The target is an Ada DNA repair metal-binding domain-containing protein from Streptomyces.

Target sequence: MEDHLSRLDALRFARRVFADHTARQLATIDQWIADEERRETERRQGDLTRPPAPDWLLEVGLNRDHAVYVHRGDCWNAGKRSRGVDEAGARQALADGVVACPHCRPDMV

Starting antibody Fv, with heavy (HC) and light (LC) chains each numbered sequentially: VH: QVQLVQSGAEVKKPGSSVKVSCKASGYNLRDLHISWVRQAPGQGLEYLGYIGFYRGRSNYNDKFKGRVTITADKSTSTAYMELSSLRSEDTAVYYCARFPKKQLDHEPTVWGQGTMVTVSS VL: DVVMTQSPLSLPVTLGQPASISCRSSQSLLNSDGDNLLYWFQQRPGQSPRRLIYKASNRDSGVPDRFSGSGSGTDFTLKISRVEAEDVGVYYCMQNVHFPPTFGQGTKLEIK

All structures and binding outcomes here are computed predictions, with no experiments behind them.

Variant 1 makes HC R55W and HC R57T in CDR-H2. HC Arg55 forms a salt bridge with target Asp55 and hydrogen-bonds to the backbone of target Ala53 and Pro54, while HC Arg57 pairs with target Asp74 beside Arg72. The predicted interface is likely worse than that of the parent sequence. No reliable pose emerges, but losing the polar contacts of HC Arg55 may contribute.

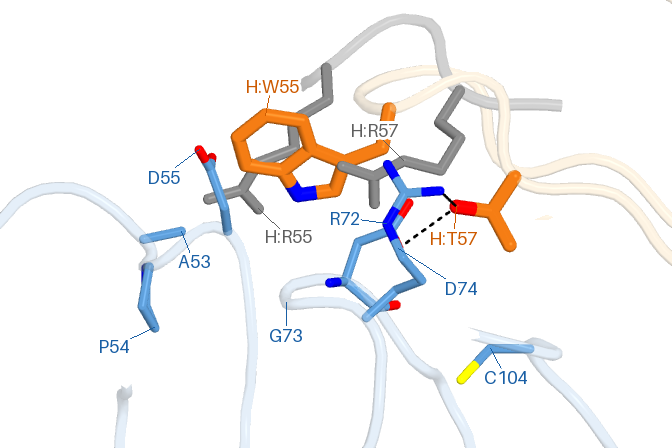
HC R55W and HC R57T near target Asp55, Arg72 and Asp74, with old side chains gray, new ones orange and target residues blue. In every panel, a dashed line is a polar contact in that particular model; the discussion ignores those that don't recur across predictions.

Variant 2 combines HC R30K in CDR-H1 with LC D33L in CDR-L1. HC Arg30 touches target Arg50 and the Pro51 backbone, and LC Asp33 forms a salt bridge with target Arg81. The variant is expected to fall far short of the parent sequence in binding. Its placement is uncertain, though leucine plausibly suits this basic patch less than an acid does.

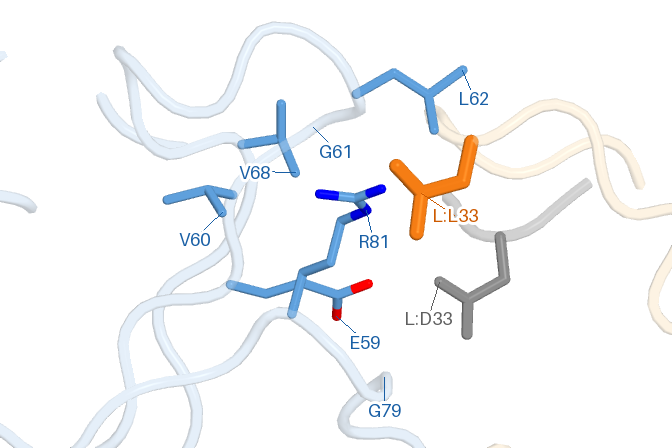
LC D33L near target Glu59, Leu62 and Arg81.

Variant 3 makes HC R57K, at the contact with target Arg72 and Asp74, and HC F99Y, where CDR-H3 rests on target Trp76. After these mutations, the binder is predicted to bind more loosely. Both are conservative, and without a dependable pose the loss is unexplained.

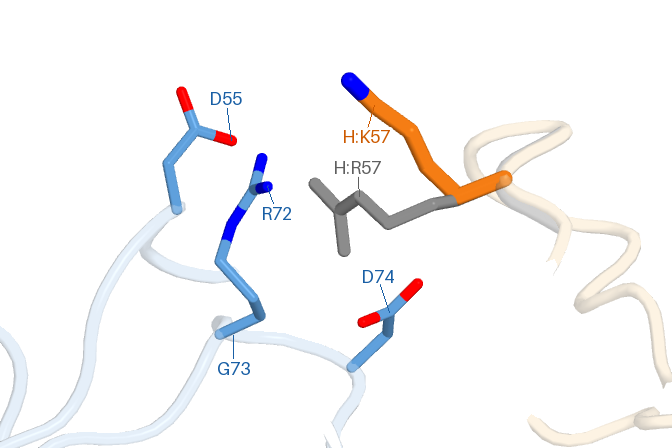
HC R57K near target Arg72 and Asp74, with the variant laid onto the earlier design's pose.

Variant 4 pairs HC K102R in CDR-H3 with LC F99W in CDR-L3. HC Lys102 hydrogen-bonds to the backbone of target Trp76 and Asn77, while LC Phe99 contacts target Pro102, His103 and Arg105. The modelled interface likely improves on that of the parent sequence. HC Arg102 keeps the backbone bonds, adds a salt bridge to target Glu59 and lies along target Asn77 to Gly79. LC Trp99 covers target Pro102 and His103. Arginine's longer reach may explain the gain, though either mutation could contribute. Both carry forward.

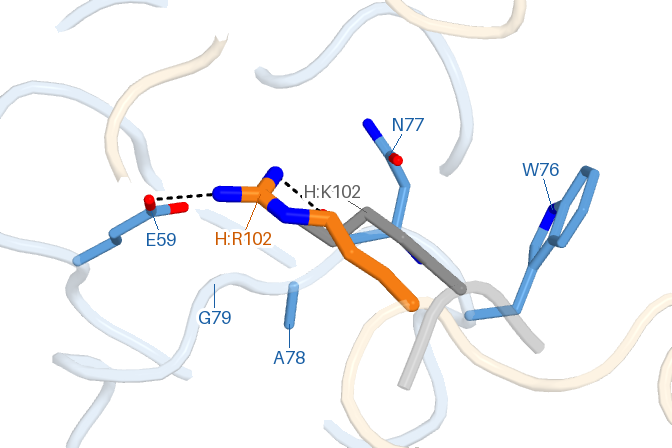
HC K102R near target Glu59 and Trp76 to Gly79.

Variant 5 makes HC H33Y in CDR-H1 and the reversion HC R102K. HC His33 touches target Trp76 and the Asp74 backbone, and HC Arg102 holds target Glu59. The variant is expected to fall short of the parent sequence. Tyrosine reproduces the histidine's contacts, whereas lysine loses the salt bridge and the hydrogen bond to target Asn77, making the reversion the likelier cause.

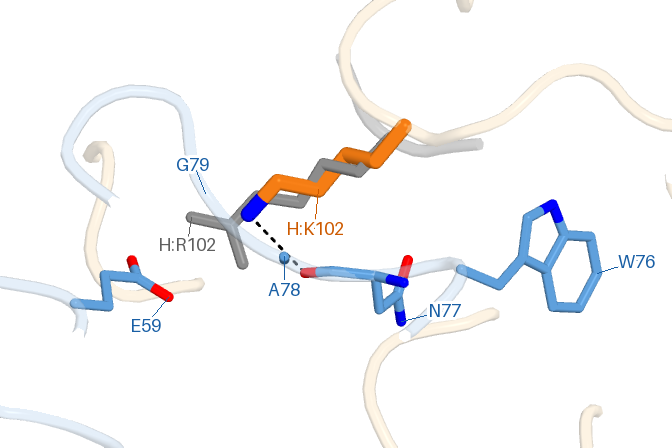
HC R102K near target Glu59, Trp76 and Asn77.

Variant 6 introduces HC Y50W in CDR-H2 and LC D33Y. HC Tyr50 sits against target Trp76 and His103, and LC Asp33 engages target Lys80 and Arg81. After these mutations, predicted binding is much looser. The complex cannot be placed with confidence. Either larger side chain might crowd the interface, and an acid is again removed from the basic patch.

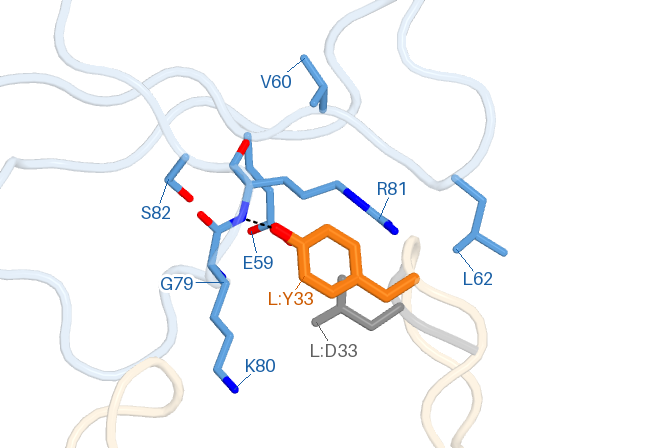
LC D33Y near target Glu59, Lys80 and Arg81.

Variant 7 carries HC R57Y and LC D33E, replacing salt-bridge partners of target Asp74 and Arg81, respectively. The computed interface is likely on a par with that of the parent sequence, which is retained. Both bridges disappear, but HC Tyr57 leans on target Arg72 without charge repulsion, and LC Glu33 hydrogen-bonds to the backbone of target Lys80 and Arg81. Gains and losses may cancel.

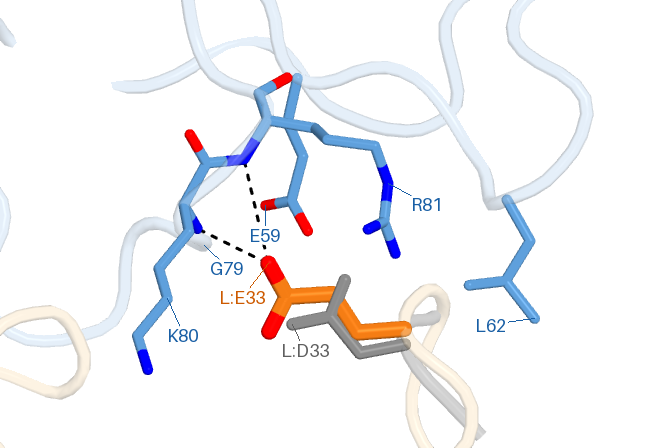
LC D33E near target Gly79, Lys80 and Arg81.

Variant 8 makes HC R30W and LC W99N. HC Arg30 hydrogen-bonds to the backbone of target Arg50 and Pro51, and LC Trp99 covers target Pro102 and His103. The variant is expected to bind far less well than the parent sequence. No trustworthy pose is available, so lost hydrogen bonds and lost aromatic packing both remain possible causes.

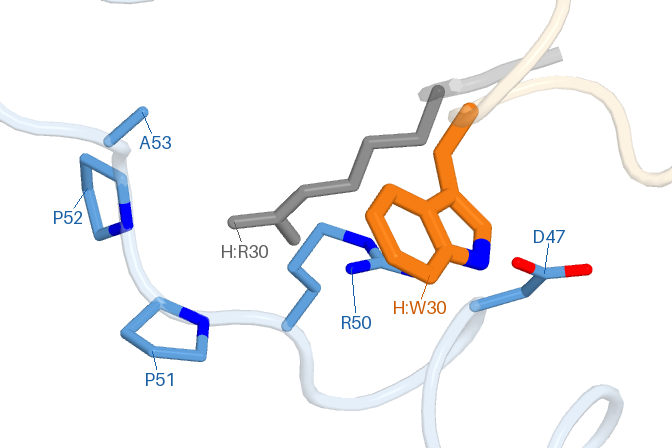
HC R30W near target Asp47, Arg50 and Pro51.

Variant 9 combines HC H33M with LC N96T in CDR-L3. Both old residues touch target Trp76, with HC His33 also bonding to the target Asp74 backbone and LC Asn96 to target His103. Afterward, the binder is predicted to bind about as before, and neither mutation is kept. Both new residues still touch target Trp76, and the LC Thr96 backbone bonds to target Asn77 and His103. That may offset methionine's loss of the bond to target Asp74.

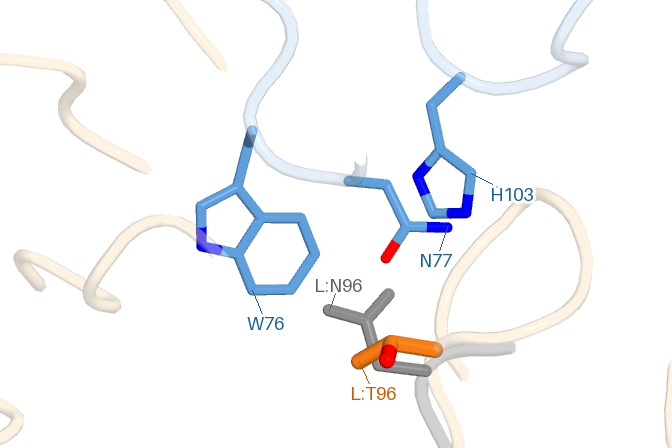
LC N96T near target Trp76, Asn77 and His103.

Variant 10 makes HC R102Y and, in CDR-L1, LC D35T. HC Arg102 links target Glu59 with the Trp76 loop, while LC Asp35 has no stable target contact. The predicted interface is likely far poorer than that of the parent sequence. The pose is unresolved, but tyrosine cannot supply arginine's salt bridge, so HC R102Y is the stronger suspect.

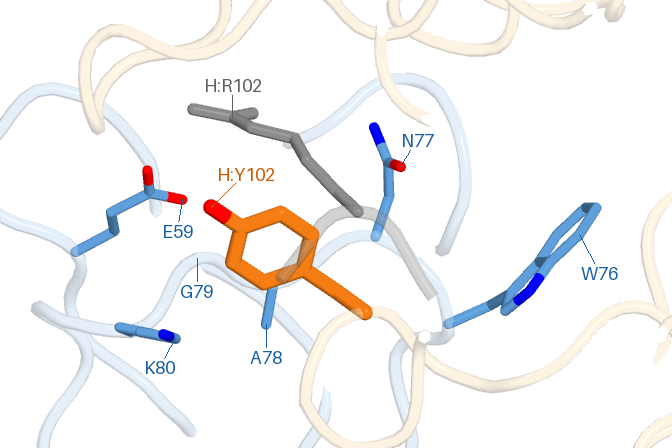
HC R102Y near target Glu59 and Trp76 to Lys80.

Variant 11 brings together HC R57Y and LC N96T. HC Arg57 lies against target Arg72 and Asp74, and LC Asn96 meets target Trp76 and His103. The variant is expected to surpass the parent sequence in binding. HC Tyr57 rests on target Arg72, the LC Thr96 backbone bonds to target Asn77 and His103, and HC Asp105 gains a salt bridge to target Lys80. Relieved repulsion and the new bonds probably help. The partner mutations in variants 7 and 9 may have masked a benefit, or these two may need each other. Both carry forward.

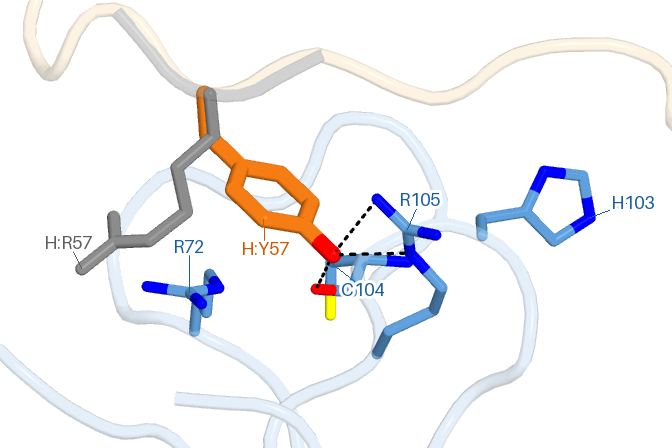
HC R57Y near target Arg72 and Arg105, with the old binder laid onto the new pose.

Variant 12 introduces HC R55Y and, in CDR-L1, LC S32Y. HC Arg55 holds target Asp55 and the Ala53 and Pro54 backbone, while LC Ser32 touches target Leu62 and Val68. After these mutations, modelled binding is looser. Both tyrosines find packing partners, and LC Tyr32 hydrogen-bonds to target Glu59. However, arginine's salt bridge and its bonds to target Ala53 and Pro54 vanish, as do some CDR-H1 contacts with target Asp47 and Arg50. The added packing apparently does not repay these losses.

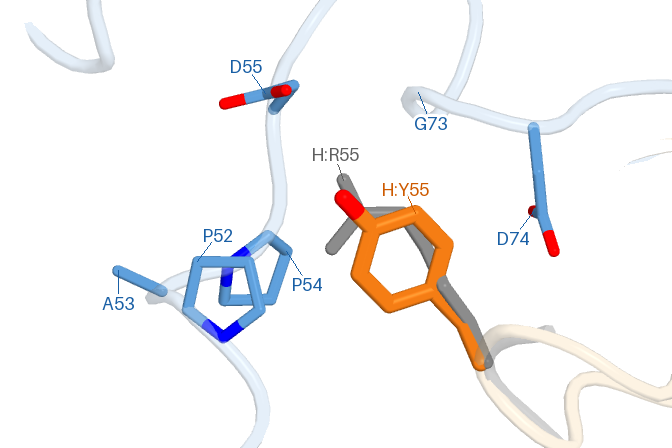
HC R55Y near target Pro54, Asp55 and Asp74, with the old binder laid onto the new pose.

Variant 13 makes LC N31D in CDR-L1 and LC V97L in CDR-L3. LC Asn31 only grazes target Glu59 and Tyr69, as LC Val97 does target His103. The computed interface is likely better than that of the parent sequence. LC Asp31 has no lasting contact, the LC Leu97 backbone bonds to target His103, and HC Lys101 gains a salt bridge to target Asp74. The new side chains do not explain the gain directly, so a shift in fit may be responsible. Both carry forward.

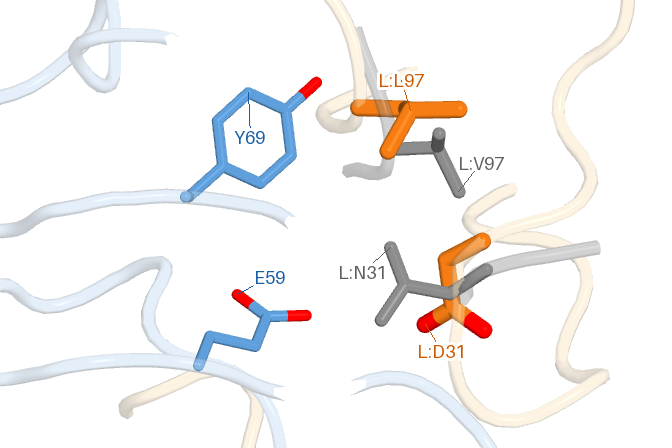
LC V97L and LC N31D, shown with target Glu59 and Tyr69.

Variant 14 pairs HC L29E in CDR-H1 with HC Y54N in CDR-H2. HC Leu29 brushes target Arg43, and HC Tyr54 lies against target Ala53 and Asp74. The variant is expected to roughly equal the parent sequence, which is retained. HC Glu29 finds no steady partner and HC Asn54 makes only faint contact, suggesting that neither position contributes much.

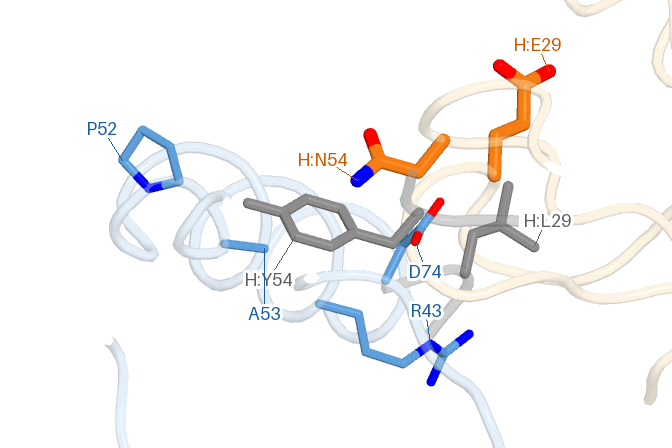
HC Y54N and HC L29E near target Arg43, Ala53 and Asp74.

The best design overall is variant 13, carrying HC R57Y and K102R with LC N31D, N96T, V97L and F99W. It is predicted to bind far better than the starting design, with moderate confidence in the modelled interface.

Final sequence: VH: QVQLVQSGAEVKKPGSSVKVSCKASGYNLRDLHISWVRQAPGQGLEYLGYIGFYRGYSNYNDKFKGRVTITADKSTSTAYMELSSLRSEDTAVYYCARFPKRQLDHEPTVWGQGTMVTVSS VL: DVVMTQSPLSLPVTLGQPASISCRSSQSLLDSDGDNLLYWFQQRPGQSPRRLIYKASNRDSGVPDRFSGSGSGTDFTLKISRVEAEDVGVYYCMQTLHWPPTFGQGTKLEIK

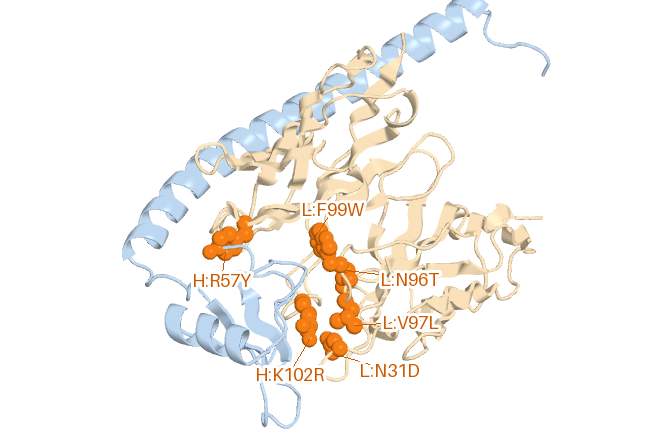
The whole final complex, with the target pale blue, the binder pale orange and side chains that differ from the start as orange spheres.

The predictions favor a binder that surrounds target Trp76 and His103, here with the rings of HC His33, HC Tyr50, HC Phe99 and LC Trp99, supported by backbone hydrogen bonds from LC Thr96 and LC Leu97. Around this core, they favor arginine at HC 102 to reach target Glu59, arginine at HC 55 for target Asp55, an uncharged tyrosine at HC 57 against target Arg72, and an acid at LC 33 beside target Lys80 and Arg81. HC 29 and HC 54 appear tolerant of change.

Because the mutations come in pairs, each of these preferences is an inference. With that caveat, the predictions argue against replacing the arginines at HC 30, 55 and 102, putting a hydrophobic or aromatic residue at LC 33, enlarging the rings at HC 50 and 99, or removing the ring at LC 99.